# Nanobody design against Lactococcus ribosomal protein L5

The target is ribosomal protein L5 from Lactococcus.

Target sequence: MIKIPINATKLLGSKVTVDKTIEPVAPRAGVESGYTKYSATSPLQPQGFELRVPNGKGAKPTRRQEVVLTDVTVAYVRNRTPKGKYSQEYVVYAEALKLA

Starting nanobody, numbered sequentially along the chain: QVQLVESGGGLVQAGGSLRLSCAASGFTINGYTIAWYRQAPGKEREWVAAIATLFDITKYADSVKGRFTISRDNAKNTVYLQMNSLKPEDTAVYYCYVYDGGDYWGQGTQVTVSA

The two are predicted to dock like this:
Amino acid sequence: MIKIPINATKLLGSKVTVDKTIEPVAPRAGVESGYTKYSATSPLQPQGFELRVPNGKGAKPTRRQEVVLTDVTVAYVRNRTPKGKYSQEYVVYAEALKLA
Amino acid sequence: QVQLVESGGGLVQAGGSLRLSCAASGFTINGYTIAWYRQAPGKEREWVAAIATLFDITKYADSVKGRFTISRDNAKNTVYLQMNSLKPEDTAVYYCYVYDGGDYWGQGTQVTVSA
Repeated sequence: MIKIPINATKLLGSKVTVDKTIEPVAPRAGVESGYTKYSATSPLQPQGFELRVPNGKGAKPTRRQEVVLTDVTVAYVRNRTPKGKYSQEYVVYAEALKLA
Repeated sequence: QVQLVESGGGLVQAGGSLRLSCAASGFTINGYTIAWYRQAPGKEREWVAAIATLFDITKYADSVKGRFTISRDNAKNTVYLQMNSLKPEDTAVYYCYVYDGGDYWGQGTQVTVSA
């Protein structure tokens, strides 16, 4: 998986909002390090997107609230659908997440 | 100075098609997410579609999936919204939007779909 650094506000807009912390994911040896998944929205992505932050680097919101992200990258994912077609989507990563 | 100008709106019968254009100036669209919103009378502005131009990743509101296609032309610094199979409920003023240190909206273009 290739992660591409991006300017977060150009991609997402003025702010990012997350729901409560949703799920940590354990590391997979030889594949990827562990991370926590967040459900997030932004002005340019109001239907929502998945945000991944390394375990131990993301704050735990108690409510839906604005966050500040450090070092945003994107990984492009192509998944095969049940009908044999491909869907394309990106997953947003940040090196750290703090509550605003 | 960042500016967005929409064009291509008009009156069309249900089942018809229109292509909207969003011409950008004061910045290059590559590297930005450009979005289309629409606002029907008496309703809040609603998101319709977006394109993340760095990756050509497109997303659509459920109400327009399969009927609308967002695309871009970097050489013309323009984003397009191809609207097919139009319905009366698609009647609205359509705006393009970008964030670049501030919110930038176009003036809007009217789309009217008659039964």

All structures here are modelled, and every effect on binding is a judgment computed from them rather than a measurement.

## The CDRs facing target Tyr90, Lys10 and Leu44

Changing Ile57 to Leu in the binder's CDR2 is expected to leave binding as is. Isoleucine rests against target Tyr76 and Tyr90, while leucine keeps only Tyr90. A hydrophobic side chain of the same size apparently serves about as well. The starting design remains the template, the best design so far, on which each mutant is built.

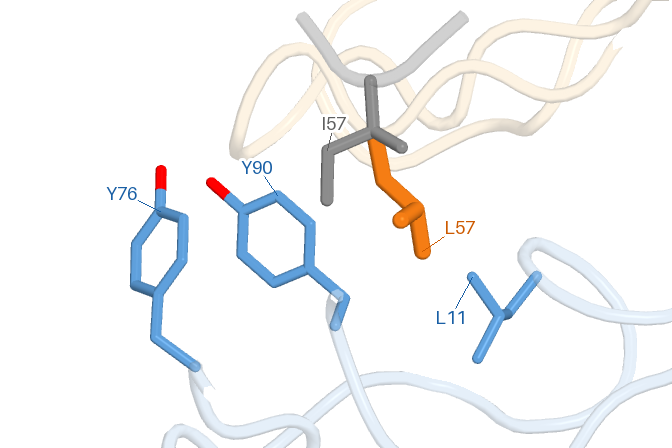
Ile57 to Leu beside target Leu11, Tyr76 and Tyr90, with the old side chain in gray, the new one in orange and target residues in blue. These views use one predicted model apiece and draw its polar contacts as dashes; only those that persist from model to model count as bonds in the text.

In the predictions, Tyr32 to Ala in CDR1 together with Ile57 to Val appears to compromise binding. Both changes shorten side chains that touch the target, at Lys10 and at Tyr76 and Tyr90 respectively. The mutant cannot be placed reliably, and either change could be responsible.

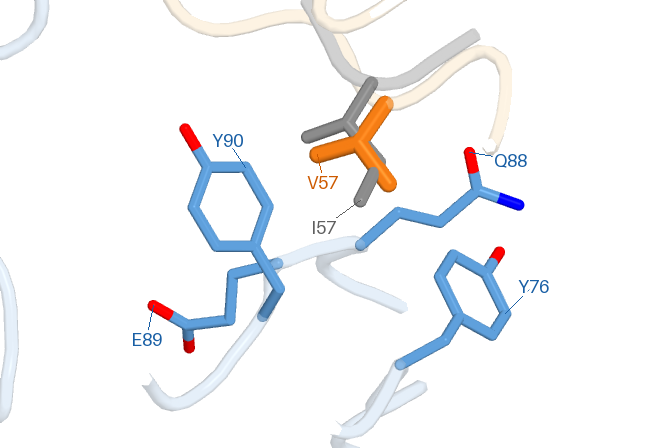
Ile57 to Val near target Tyr76, Gln88, Glu89 and Tyr90.

Relative to the template, Tyr97 to Phe in CDR3 seems to disfavor the modelled complex. The tyrosine lies against target Leu44, and the mutant has no dependable placement. Only a hydroxyl is removed, and the contacts do not explain why it matters.

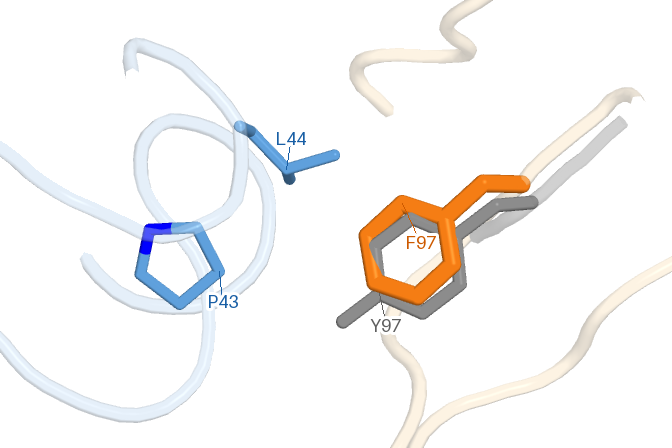
Tyr97 to Phe near target Pro43 and Leu44.

With Gly31 to Leu and Tyr32 to Lys in CDR1, binding is expected to decrease. In the template, Gly31 grazes target Lys10 and Tyr32 leans on it. A new lysine could repel that residue, but the mutant's position is uncertain and the two effects cannot be separated.

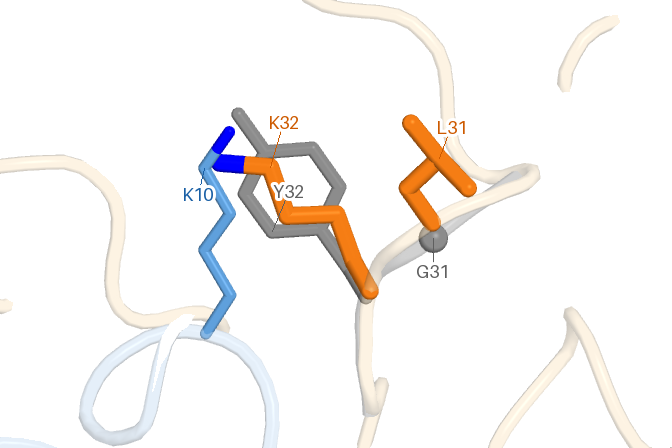
Gly31 to Leu and Tyr32 to Lys beside target Lys10.

Tyr32 to Gly, alone, is expected to weaken binding. It removes the ring that covers target Lys10, and no reliable binding mode emerges. Aromatic rings pair well with lysine's long side chain, so lost packing is a plausible cause, as is a floppier loop.

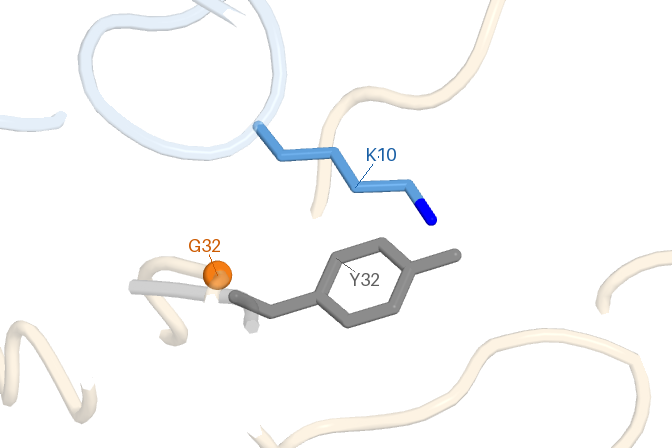
Tyr32 to Gly beside target Lys10.

Lys59 to Gly in CDR2 appears to compromise predicted binding. The lysine only brushes target Gln45, Gly48 and Tyr90, yet without it the binder's placement becomes doubtful. Such light contacts do not account for the result.

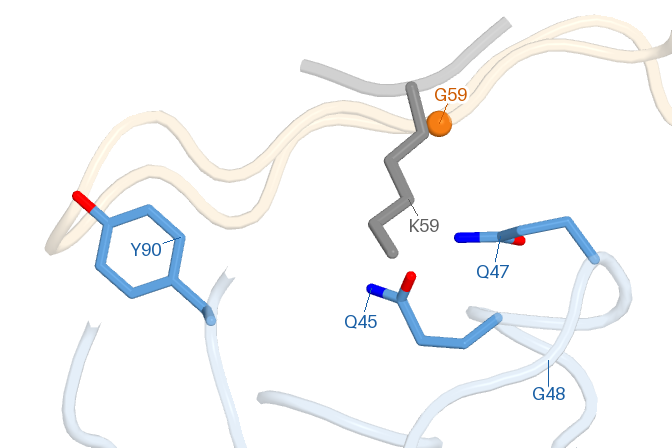
Lys59 to Gly near target Gln45, Gln47, Gly48 and Tyr90.

Thr33 to Ile in CDR1 seems to disfavor complex formation in the model. Thr33 makes a backbone-to-backbone hydrogen bond with target Lys10, bonds to the backbone of Leu11, and nestles against Leu11 and Leu44. Isoleucine is larger and lacks a hydroxyl, which may be why the mutant finds no convincing fit.

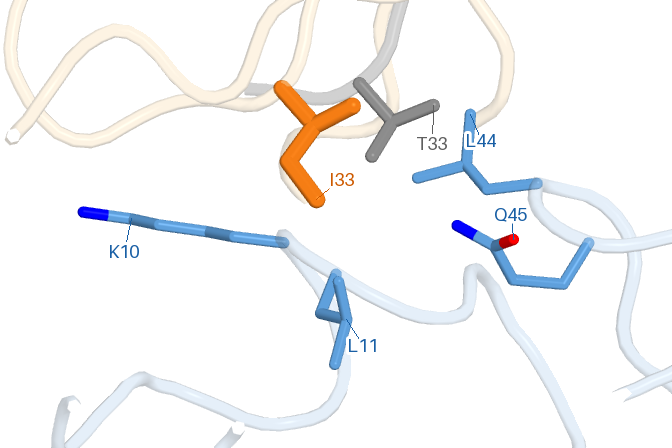
Thr33 to Ile among target Lys10, Leu11, Leu44 and Gln45.

When Tyr32 to Phe is combined with Ala50 to Arg in CDR2, binding is expected to fall below the template's. Phenylalanine preserves the ring that meets target Lys10, while arginine puts a long, charged side chain where alanine just reaches target Leu44. Crowding is possible, but the complex is too uncertain to blame either change.

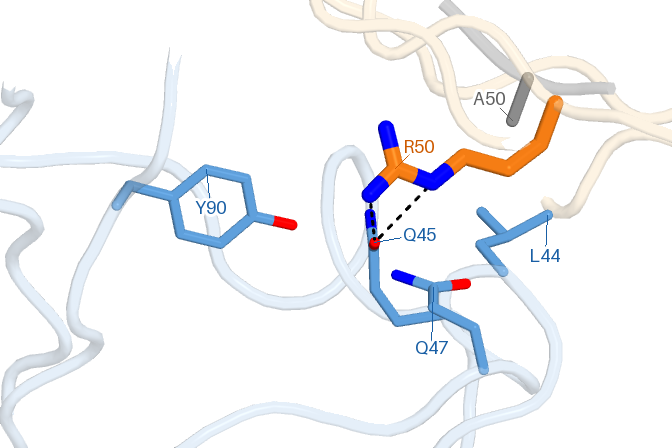
Ala50 to Arg near target Leu44, Gln45, Gln47 and Tyr90.

Tyr32 to Trp is expected to weaken binding. The larger ring yields no trustworthy model of the complex, so aromatic character alone seems insufficient beside target Lys10. Tyrosine's particular shape may matter. The template is still the starting design.

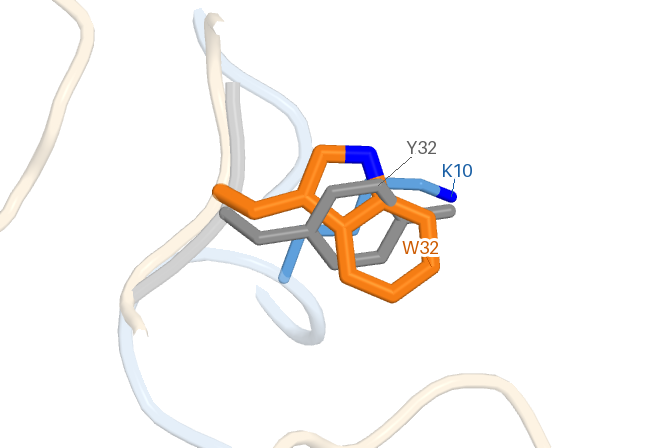
Tyr32 to Trp beside target Lys10.

## Around target Leu11 and the Gly13–Ser14 loop

Ala52 to Leu in CDR2 appears to boost predicted binding. Alanine scarcely reaches target Leu11, whereas leucine sits against Leu11, Gln45 and Tyr90. It probably fills a gap between the target's helix, loop and strand with nonpolar surface. This mutant becomes the template.

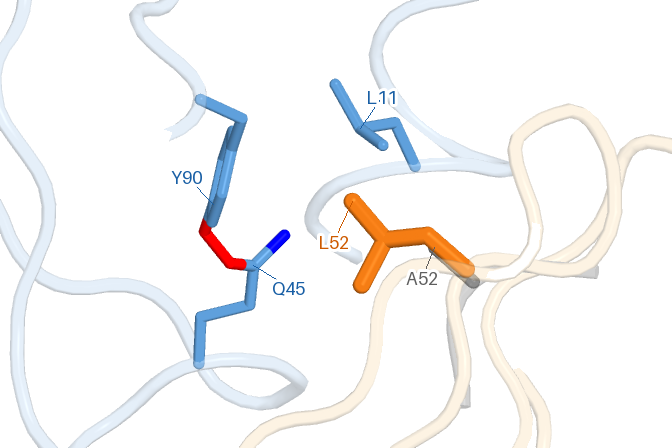
Ala52 to Leu among target Leu11, Gln45 and Tyr90.

Relative to this template, Thr33 to Tyr seems to strongly disfavor the modelled complex, which no longer has a reliable geometry. A bulky ring presumably cannot fit where threonine hydrogen-bonds to the backbone of target Lys10 and Leu11 and tucks against Leu44.

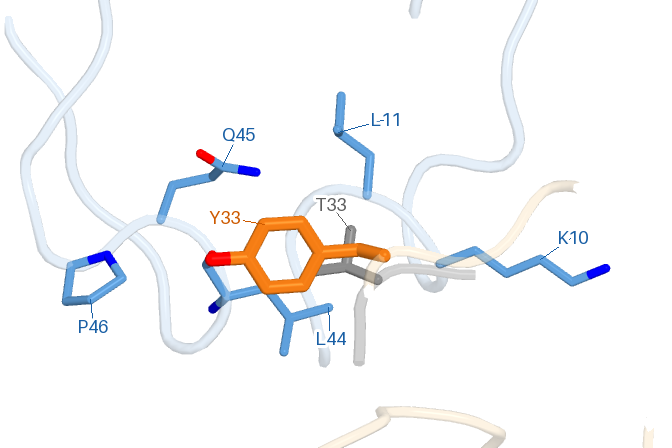
Thr33 to Tyr among target Lys10, Leu11, Leu44, Gln45 and Pro46.

With Tyr99 to Asp in CDR3, binding is expected to increase. Tyrosine lies over target Thr9, Gly13 and Ser14. Aspartate gives up Thr9, keeps the others, and hydrogen-bonds to both the backbone and the side chain of Ser14, suggesting that this loop prefers a compact polar partner. Elsewhere, binder Trp47 gains a hydrogen bond to the backbone of target Leu44, binder Phe55 meets target Leu11, and binder Tyr97 meets target Pro43. Asp99 joins Leu52 in the template.

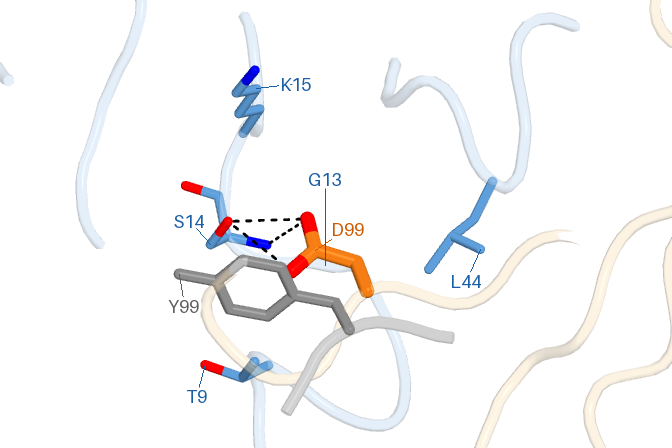
Tyr99 to Asp near target Thr9, Gly13, Ser14, Lys15 and Leu44.

Thr33 to Val with Ile57 to Leu is expected to weaken binding greatly, and the binder cannot be positioned with confidence. Leu57 was tolerated on the starting design, so suspicion falls on Val33, although it is not tested alone. Valine has threonine's shape without its hydroxyl, which hints that polarity matters beside the backbone of target Leu11.

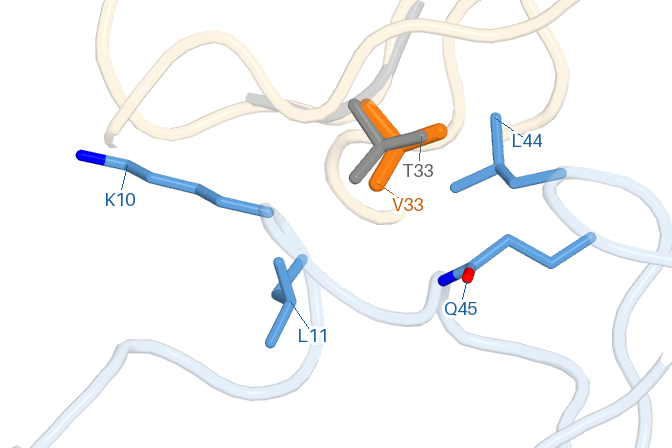
Thr33 to Val, with the mutant laid onto the template's pose, near target Lys10, Leu11, Leu44 and Gln45.

Asp99 to Tyr with Asp100 to Glu, both in CDR3, appears to compromise predicted binding. The restored tyrosine regains target Thr9 but loses the hydrogen bonds to Ser14. Position 100 merely trades a faint touch on target Thr9 for one on Lys10. The bond from binder Trp47 to target Leu44 also goes, as does the contact of binder Phe55 with target Leu11. This largely undoes what Asp99 brought, though Glu100 may contribute.

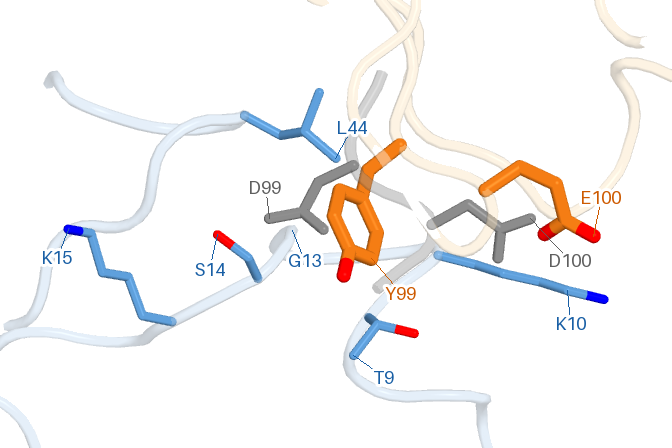
Asp99 to Tyr and Asp100 to Glu near target Thr9, Lys10, Gly13, Ser14, Lys15 and Leu44.

Leu52 to Phe with Tyr97 to Leu seems to strongly disfavor complex formation in the model, leaving no credible arrangement. Phenylalanine may overfill the space among target Leu11, Gln45 and Tyr90, while leucine removes the ring that lies on target Pro43 and Leu44. Either could explain the loss.

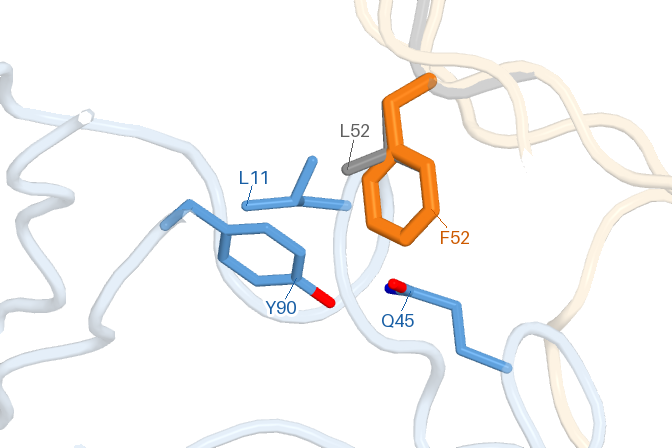
Leu52 to Phe, with the mutant laid onto the template's pose, near target Leu11, Gln45 and Tyr90.

## Target Lys10, the strand surface and the Leu44 loop

With Gly31 to Glu in CDR1 and Phe55 to Ile in CDR2, binding is expected to increase greatly. Glycine only skims target Lys10 and Leu11, whereas glutamate forms a salt bridge with Lys10. Isoleucine keeps phenylalanine's contacts with target Leu11 and Val74, adds Tyr76 and Tyr90, and makes a backbone hydrogen bond to Tyr76. Binder Leu54 also settles onto target Lys10 and Leu11, while binder Thr33 stops packing against Leu11. Charge pairing and a closer fit may both help, but their shares are unknown. Both changes enter the template.

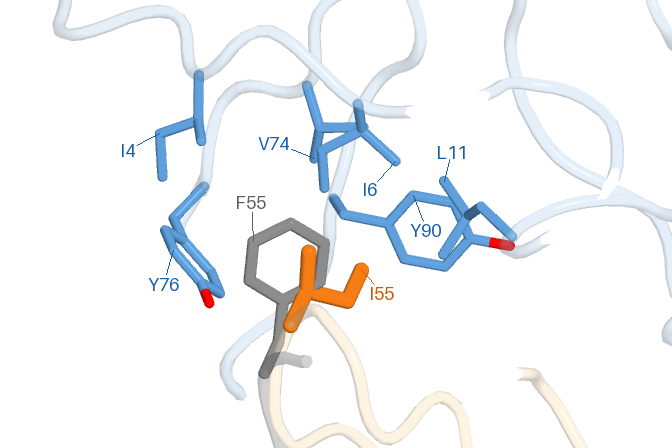
Phe55 to Ile near target Ile4, Ile6, Leu11, Val74, Tyr76 and Tyr90.

Ala50 to Leu is expected to weaken binding sharply. Leucine presses on target Gln45, where alanine only grazed Leu44. Binder Thr33 and Asp99 pick up target Leu11 and Leu44 respectively, but binder Trp47 loses its hydrogen bond to target Leu44, Leu52 loses target Gln45, and Leu54 loses target Lys10. The added bulk probably pushes the interface out of register.

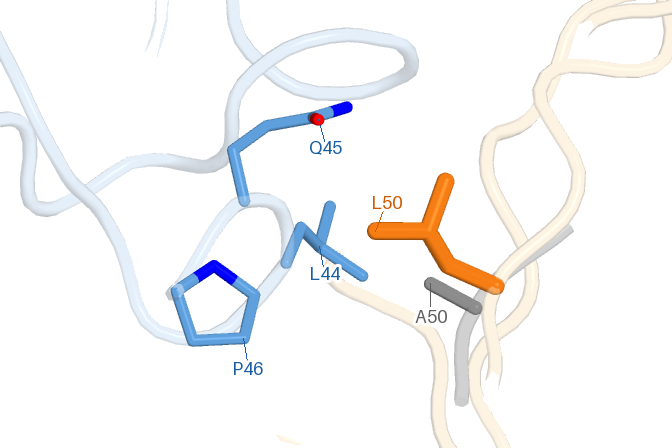
Ala50 to Leu near target Leu44, Gln45 and Pro46.

Ile55 to Tyr appears to compromise predicted binding. Tyrosine touches only target Tyr76, giving up Leu11, Val74, Tyr90 and the backbone hydrogen bond. Binder Leu54 comes away from target Lys10 and Leu11, and new contacts from binder Thr33 and Thr53 to those residues do not compensate. As with the original phenylalanine, a ring seems to fit less closely here than isoleucine.

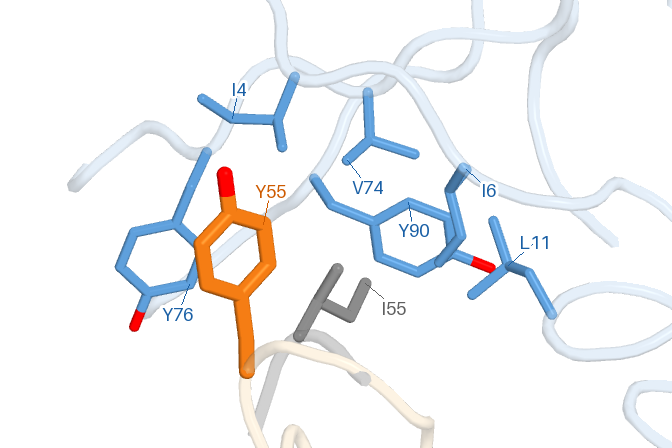
Ile55 to Tyr near target Ile4, Ile6, Leu11, Val74, Tyr76 and Tyr90.

Relative to the template, Tyr97 to Trp seems to strongly disfavor the modelled complex, and the binder's position becomes unreliable. Tryptophan may be too large beside target Pro43 and Leu44. Since phenylalanine also fared worse, the site may need both tyrosine's size and its hydroxyl.

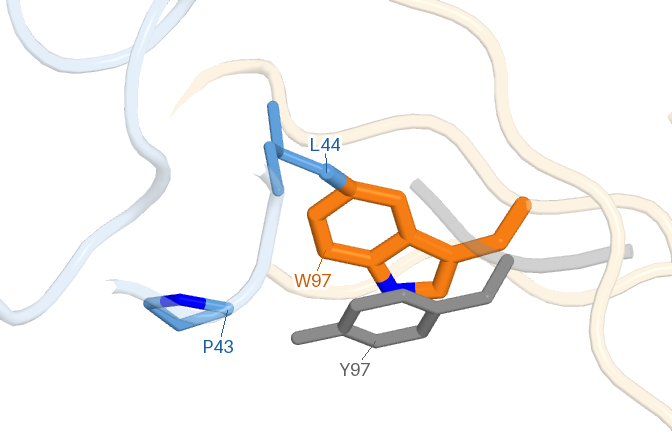
Tyr97 to Trp near target Pro43 and Leu44.

## The interface as a whole

The best design carries Gly31 to Glu, Ala52 to Leu, Phe55 to Ile and Tyr99 to Asp. It is predicted to bind far better than the starting design, with a confidently modelled interface.

Final sequence: QVQLVESGGGLVQAGGSLRLSCAASGFTINEYTIAWYRQAPGKEREWVAAILTLIDITKYADSVKGRFTISRDNAKNTVYLQMNSLKPEDTAVYYCYVDDGGDYWGQGTQVTVSA

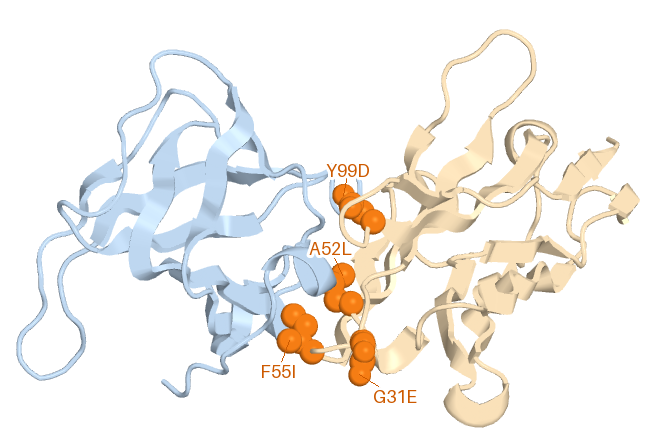
The final complex, with the target in pale blue, the binder in pale orange and side chains that differ from the start as orange spheres.

The predictions favor medium-sized aliphatic side chains at binder positions 52, 54, 55 and 57, covering the patch formed by target Ile6, Leu11, Val74, Tyr76 and Tyr90. At the target's Lys10–Leu11 helix, they favor Tyr32 for packing and Thr33 for hydrogen bonding, with Glu31 supplying an opposite charge to Lys10. The target's Ser14 loop is best met by a short hydrogen-bond acceptor, Asp99.

Along the target's Pro43–Gln47 loop, the favored design keeps Tyr97 for packing, a small Ala50, and the framework residues Tyr37, Trp47 and Tyr60 for hydrogen bonds. Binder Lys59 and Asp103 add salt bridges to target Glu89 and Lys15 respectively.

The predictions argue against bulk at position 50, aromatic rings at 55 and 99, glycine at 59, and replacing Tyr32, Thr33 or Tyr97, even with similar residues.